# A nanobody on the surface of a DUF4326 protein

The binder covers two helices of its target, a DUF4326 domain-containing protein from Phaeodactylibacter sp., together with the basic N-terminal segment, an acidic loop and the nonpolar C-terminal tail. All structures and binding effects here come from computation rather than measurement.

Target sequence: MPKRIHRKTRYTKLPEGAVLVTRGSRWGNPFRLVEHGGEYTREESIRLYREYIIKKIREEPERYDLSLLRGKDLACSCKLEELCHGDVLLELANGPAFA

Starting nanobody: DVQLVESGGGLVQAGGSLRLSCAASGFTLDDYSMYWGRQAPGKGREWVSGIYAFSDITAYASSVKGRFTISRDNAKNTLYLQMNNLKPEDTALYYCVKFSFSRDKKGGAVEYSFYWGQGTQVTVSS

The two are predicted to dock like this:
């Protein structure tokens, strides 16, 4: 089953086929947490990210193609015990696809 | 125990309407993304509509968009599918589906699964 991977540093070796969903990627979460100098709590950031990324997928389906993530482990800087945008991406990529 | 009980199916003339209900127990409906799927005779299962966890954001298959509306009533813990302007090709067994998504806090693994109800039959005559 696909899972989240905590990437502690940029040198962290990733399993074969894992996909980076960090801020530098198209999948990054633009709703920065207060603890990282932003204005959002974790719950708010993730709620906003879900709405944001669904809109991106609908508006730019070639750039935000969930098939690129389906079945893949997703790597980000969040600790595994914390909710993060990677959880949203796992749900969307491995959940139902609507034609 | 998780349980999904669909109802509201039946026989209806083309152009008619039906409202399907899915009574959920054993979990809080709003905590999970919920879906309707269907299976026509001799065909595979297909996704019809979804409503995402903790939101009012919905999605629809192109074949039903503009005719079907998914909704939920969190006070009644019930998912709905309002089906308008029904067509013979909408004839199918309709399923309520719960998407389960969880984390193993110790190992960080994320698991997902689908729980399907028993289904309710919709038959649209021409």
């Amino acid at each position: 089953m696909p899972k989240r991977i905590h990437r502690k540093t940029r040198y962290t070796k990733l399993p074969e086929g894992a996909v980076l969903v960090t801020r530098g990627s198209r999948w990054g979460n633009p709703f920065r947490l207060v603890e990282h100098g932003g204005e959002y709590t974790r719950e708010e950031s993730i709620r906003l990210y879900r709405e944001y990324i669904i809109k991106k997928i609908r508006e730019e389906p070639e750039r935000y193609d969930l098939s690129l993530l389906r079945g893949k482990d997703l790597a980000c800087s969040c600790k595994l015990e914390e909710l993060c945008h990677g959880d949203v991406l796992l749900e969307l990529a491995n959940g139902p696809a609507f034609a | 125990d998780v349980q999904l009980v669909e109802s509201g199916g039946g026989l209806v003339q083309a152009g008619g309407s039906l409202r399907l209900s899915c009574a959920a127990s054993g979990f809080t409906l709003d905590d999970y993304s919920m879906y309707w799927g269907r299976q026509a005779p001799g065909k595979g299962r297909e996704w019809v509509s979804g409503i995402y966890a903790f939101s009012d954001i919905t999605a629809y298959a192109s074949s039903v968009k503009g005719r079907f509306t998914i909704s939920r009533d969190n006070a009644k813990n019930t998912l709905y599918l309002q089906m308008n302007n029904l067509k013979p090709e909408d004839t199918a067994l309709y399923y309520c589906v719960k998407f389960s998504f969880s984390r193993d806090k110790k190992g960080g693994a994320v698991e997902y699964s689908f729980y399907w109800g028993q289904g309710t039959q919709v038959t649209v005559s021409s």

Numbering is sequential along each chain, with no antibody scheme. At the start, the binder's CDR2 lies against target E51 and I54, while binder Y35 and W47 rest on target P96 and F98 in the tail. CDR3 covers the target helix running from D87 to N94 and reaches the N-terminus. Each mutant is built from, and compared with, the best design so far, called the parent sequence.

## CDR3 along the last helix and the N-terminal strand

The thing to know about F99->Y with A109->E is that the pair greatly strengthens the predicted interaction. Y99 keeps the phenylalanine's packing against target E91 and G95, and its hydroxyl allows hydrogen bonds to their backbone. E109 settles against target K3, which alanine only grazes. Binder G108 and V110 gain backbone hydrogen bonds with target R4 and P2, while binder S33 loses its bond to target E91. The two changes share the credit, and both are carried forward.

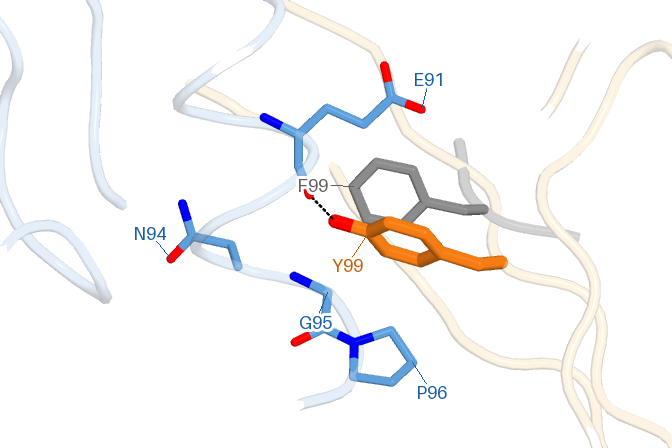
F99->Y near target E91, N94, G95 and P96, with the old side chain gray, the new one orange and target residues blue. The close-ups each come from a single predicted structure, whose polar contacts are dashed; the text goes by what most predictions agree on, which may be fewer bonds.

If E109->L is introduced, binding is expected to weaken sharply. The parent's glutamate lies against target K3, but the mutant cannot be placed reliably on the target. A greasy side chain plausibly suits this basic spot poorly, and E109 stays.

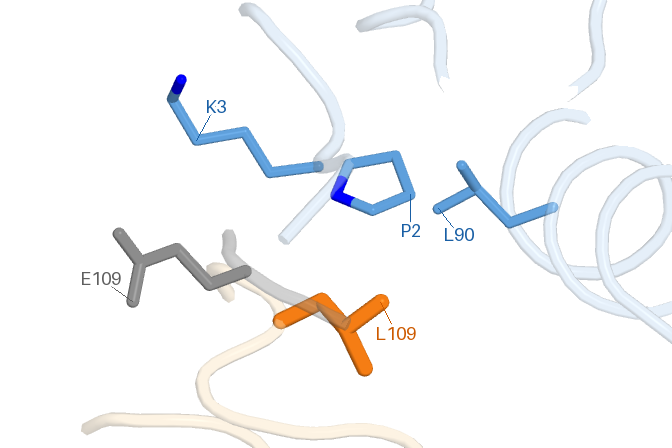
E109->L beside target P2, K3 and L90.

F101->L with R103->L greatly weakens predicted binding. In the parent sequence, F101 covers target L90 and E91, while R103 forms a salt bridge with target D87 and hydrogen bonds to the backbone of target L80 and E82. The pose shifts, leaving L101 on target D87 and L103 on target E81, acids that leucine cannot pair with. Binder Y99 also loses its hydrogen bonds.

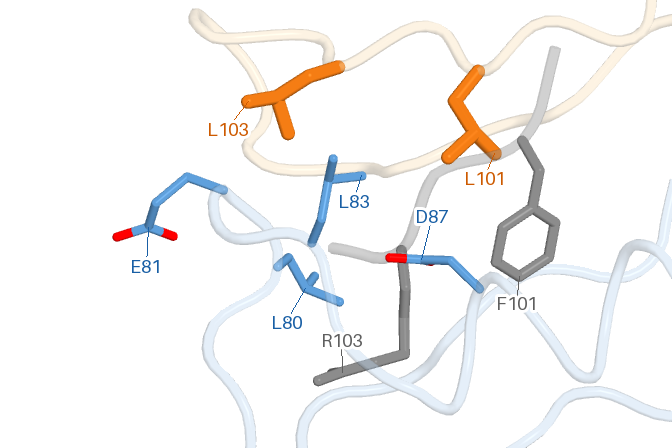
F101->L and R103->L near target L80, E81, L83 and D87, with the old binder overlaid on the new pose.

With Y99->L in place, the modelled binder engages the target far less well than the parent sequence does. Leucine still touches target E91, but gives up target G95 and the hydrogen bonds to both residues. Tyrosine's reach and hydroxyl probably both matter.

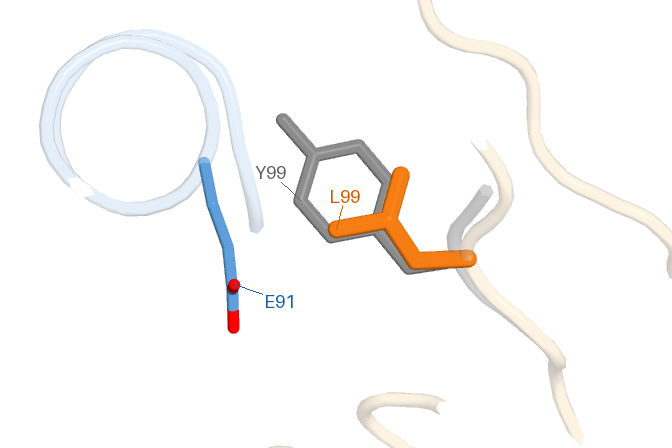
Y99->L at target E91, with the old binder overlaid on the new pose.

The F101->Y substitution greatly reduces predicted affinity. The ring leaves target L90 and E91 for target L83, and binder Y99 again loses its hydrogen bonds. The site that holds phenylalanine apparently does not accommodate an added hydroxyl.

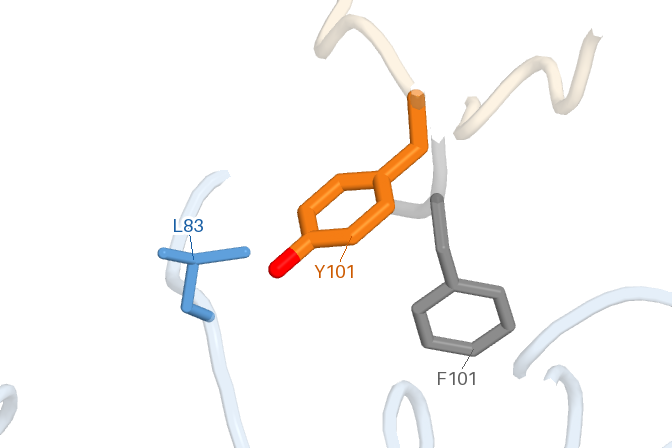
F101->Y at target L83, with the old binder overlaid on the new pose.

Once G107->T is in the sequence, affinity is predicted to be higher. Glycine only brushes target K3, R4 and L80, and threonine only brushes K3 and L80, so the contacts do not explain the gain. T107 joins the parent sequence.

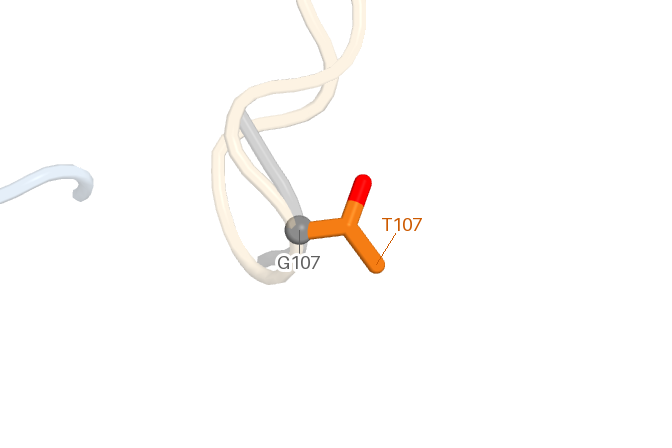
G107->T, with no target residue near enough to draw.

## The CDR loops across the helical face

The thing to know about S33->L with Y52->F is that together they weaken the computed interaction. L33 reaches target P96, whereas serine hardly meets the target. F52 keeps the tyrosine's contacts with target I54 and L92 and adds F98. However, binder Y35 loses target F98 and binder S62 loses its hydrogen bonds to target A99, so the added packing may come at the expense of the existing hold on the tail.

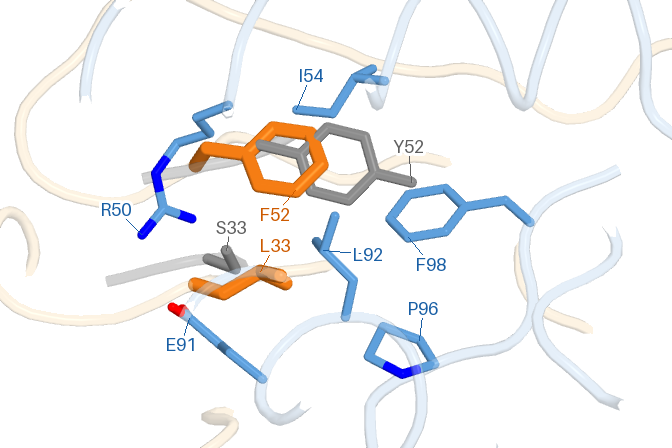
S33->L and Y52->F among target R50, I54, E91, L92, P96 and F98.

If Y99->S and G108->T are introduced, predicted binding falls steeply. Serine looks too short to replace the tyrosine's packing and hydrogen bonds at target E91 and G95. T108 leans on target L80 but lacks the glycine's backbone bond to target R4. Either loss could contribute.

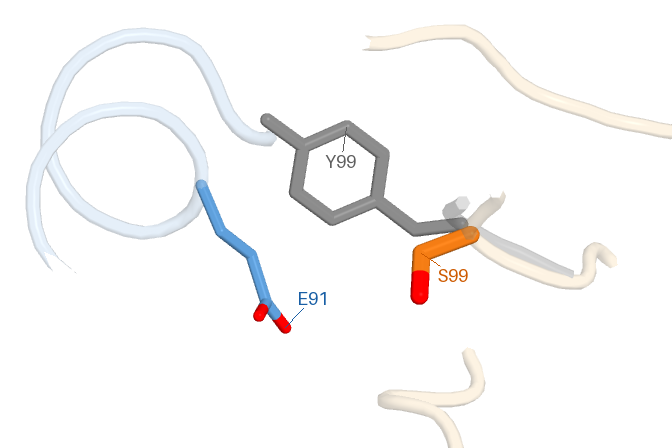
Y99->S at target E91, with the old binder overlaid on the new pose.

Y35->F leaves predicted binding about unchanged. Either ring sits on target P96 and F98, which suggests that the hydroxyl adds little here. The parent sequence keeps Y35.

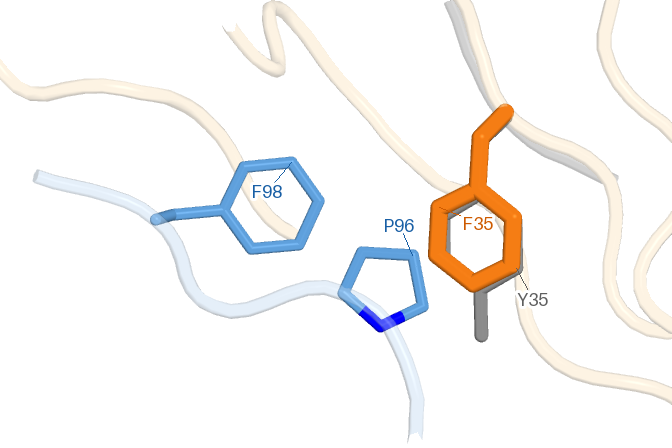
Y35->F against target P96 and F98.

With S55->V and Y112->T in place, the target is predicted to be engaged better than by the parent sequence. V55 rests on target E51, where serine has no steady contact, while T112 largely gives up the tyrosine's packing on target M1 and N94. Binder I57 now reaches target K55, and binder Y99 adds contact with target P96 and a hydrogen bond to the backbone of target N94. Neither change is tested alone, and both are kept.

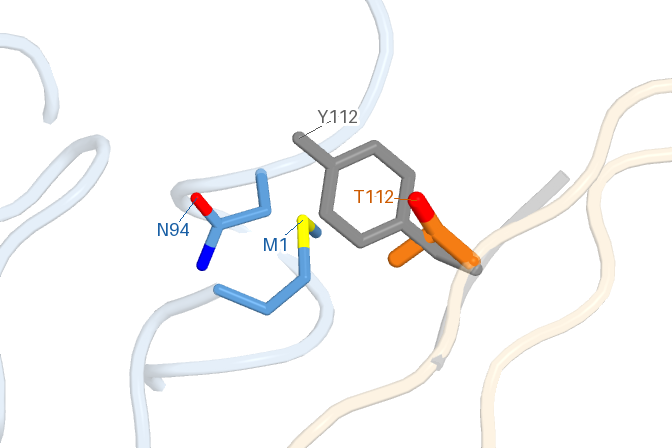
Y112->T beside target M1 and N94.

The double substitution I57->W and R103->Q greatly reduces computed affinity. In the parent sequence, I57 fits against target E51, I54 and K55, and R103 pairs with target D87. The mutant has no dependable pose, so excess bulk and lost charge remain only possible causes.

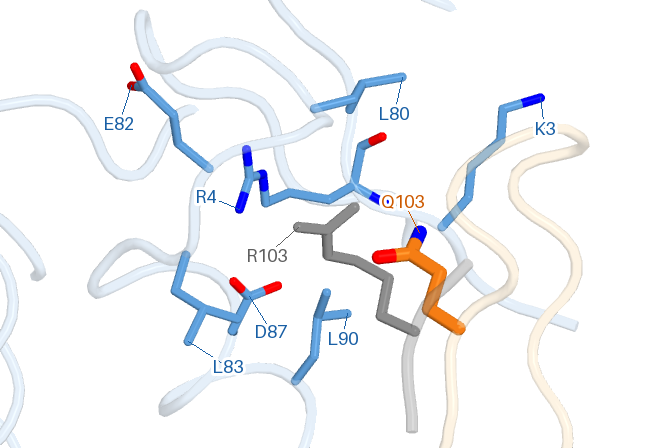
R103->Q overlaid on the earlier pose, near target R4, L80, E82 and D87.

Once Y52->F and G108->P are in the sequence, expected affinity is much lower. F52 retains the packing on target I54 and L92. P108 touches target K3 and L80, but the backbone bond to target R4 disappears. Proline has no amide hydrogen and restricts the backbone, making it the likelier cause, though its effect is not isolated.

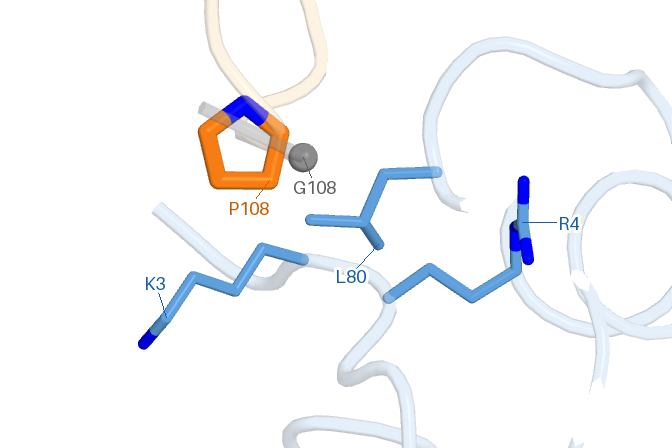
G108->P beside target K3, R4 and L80.

## Around the C-terminal tail

The thing to know about S33->R with T107->N is that the pair greatly weakens the modelled interaction. S33 skims target R50 and E91, and R33 instead skims target L92, G95 and P96. N107, like threonine, makes only glancing contact near target K3 and L80. Such faint contacts leave the drop unexplained.

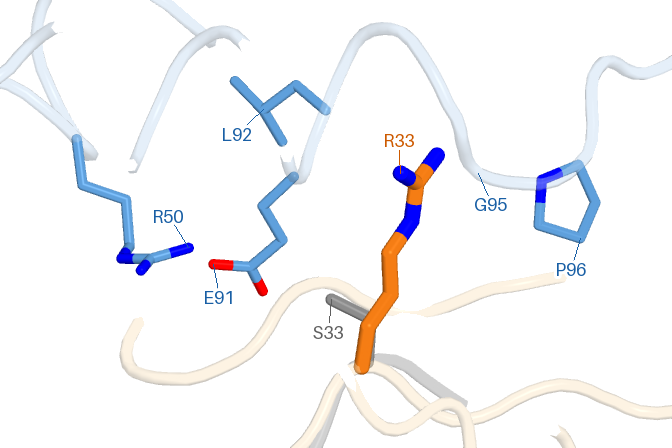
S33->R among target R50, E91, L92, G95 and P96.

If Y35->A is introduced, binding is predicted to become much weaker. Alanine loses the ring's contacts with target P96 and F98, and binder W47, Y52 and V55 slip off target F98, I54 and E51, respectively. Since phenylalanine is tolerated here, the ring appears to be the useful part.

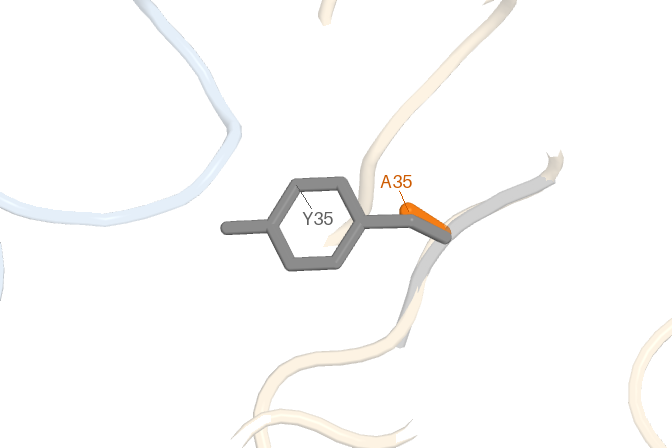
Y35->A, with the old binder overlaid on the new pose and no target residue near enough to draw.

F114->G sharply weakens computed binding. Phenylalanine presses on target P96, which glycine scarcely reaches. Binder Y35 also loses target F98, and binder S62 its bonds to target A99, suggesting that F114 helps seat the whole tail.

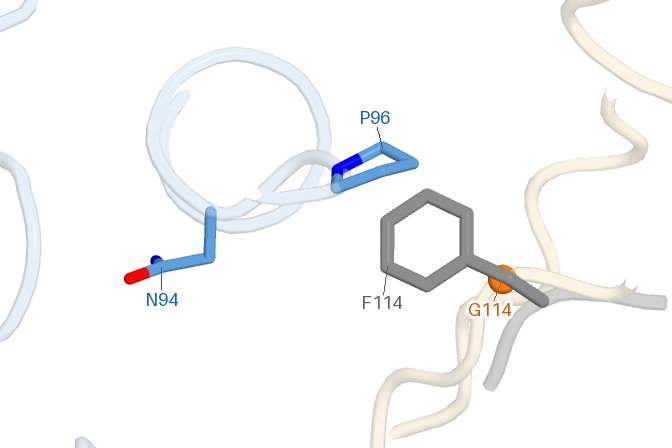
F114->G near target N94 and P96.

## The acidic loop and its neighbouring helix

With L29->I and K105->R in place, predicted engagement is about as good as with the parent sequence. Neither residue at binder position 29 makes steady contact, and arginine lies against target E81 just as lysine does, with the same charge. Neither change is kept.

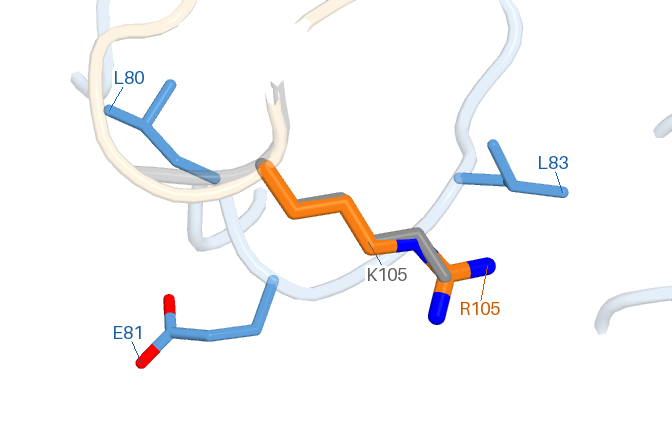
K105->R beside target L80, E81 and L83.

The paired substitutions F101->R and T112->I greatly reduce predicted affinity. R101 keeps contact with target L90 and E91 and adds a salt bridge to target D87, while I112 packs more fully than threonine against target M1 and N94. Yet binder R103 loses its packing on target D87, and binder Y99 loses target P96. The arginines may compete for one acid, but the contacts do not clearly explain so large a loss.

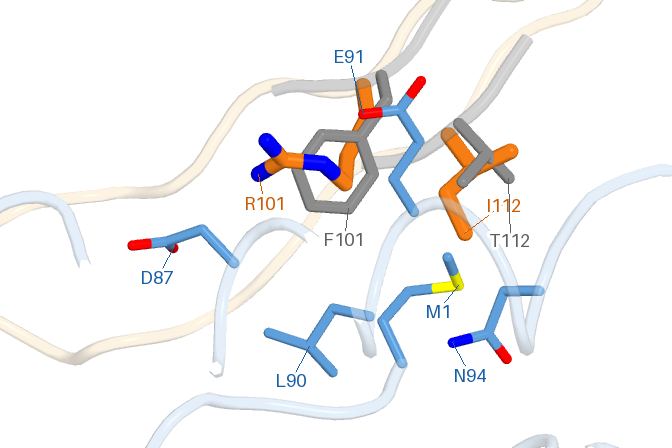
F101->R and T112->I with target M1, D87, L90, E91 and N94.

Once Y35->R and R103->S are in the sequence, modelled affinity is far lower. No reliable pose emerges. The changes remove both the ring on target P96 and F98 and the charge paired with target D87, and either could be responsible.

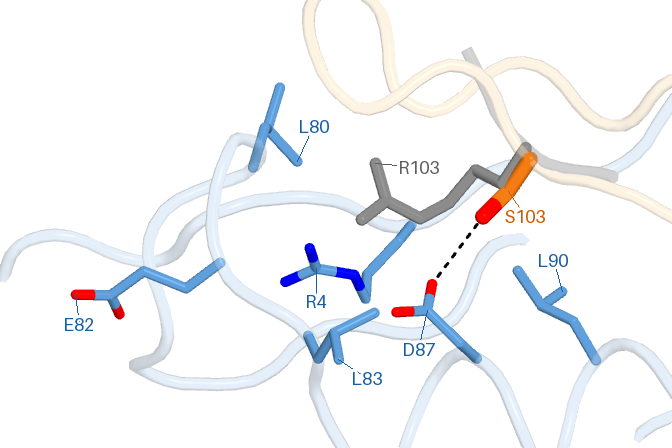
R103->S near target R4, L80, E82, L83, D87 and L90.

## The whole interface

The best design carries S55->V, F99->Y, G107->T, A109->E and Y112->T. It has a confidently modelled interface and is predicted to bind far better than the starting nanobody.

Final sequence: DVQLVESGGGLVQAGGSLRLSCAASGFTLDDYSMYWGRQAPGKGREWVSGIYAFVDITAYASSVKGRFTISRDNAKNTLYLQMNNLKPEDTALYYCVKYSFSRDKKTGEVETSFYWGQGTQVTVSS

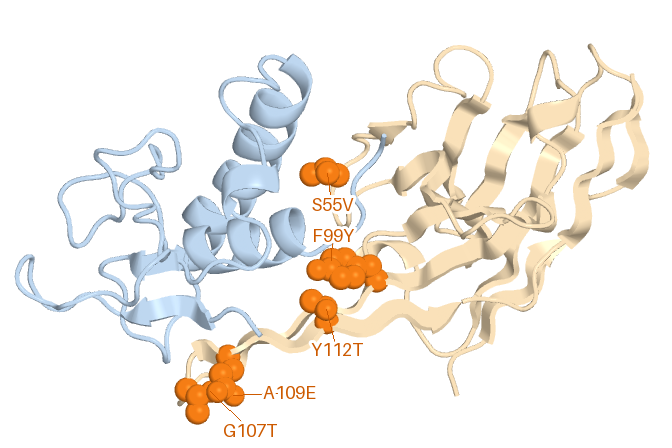
The final complex, with the target pale blue, the binder pale orange and side chains that differ from the start as orange spheres.

On the target's last helix, the predictions favor tyrosine at binder position 99, where it both packs and hydrogen-bonds to the target backbone, and phenylalanine at 101, against target L90 and E91. They also favor keeping binder R103 paired with target D87, and binder G108 and V110 bonded to the backbone of the N-terminal segment, although R103 and G108 are only ever changed alongside other residues and V110 is untested. Beside target K3, glutamate at binder position 109 is much preferred to leucine, and threonine is preferred to glycine at 107.

For the tail, the predictions favor an aromatic cluster of binder Y35, W47 and F114 around target P96 and F98, with phenylalanine acceptable at 35 and binder S62 bonding to target A99. In CDR2, the best design uses Y52, V55 and I57 to pack against the target helix bearing E51, I54 and K55.

The models argue against shrinking the rings at binder positions 35, 99 and 114 or adding a hydroxyl at 101. On the less direct evidence of paired changes, they also disfavor bulk at 33, replacing glycine at 108 and removing the positive charge at 103.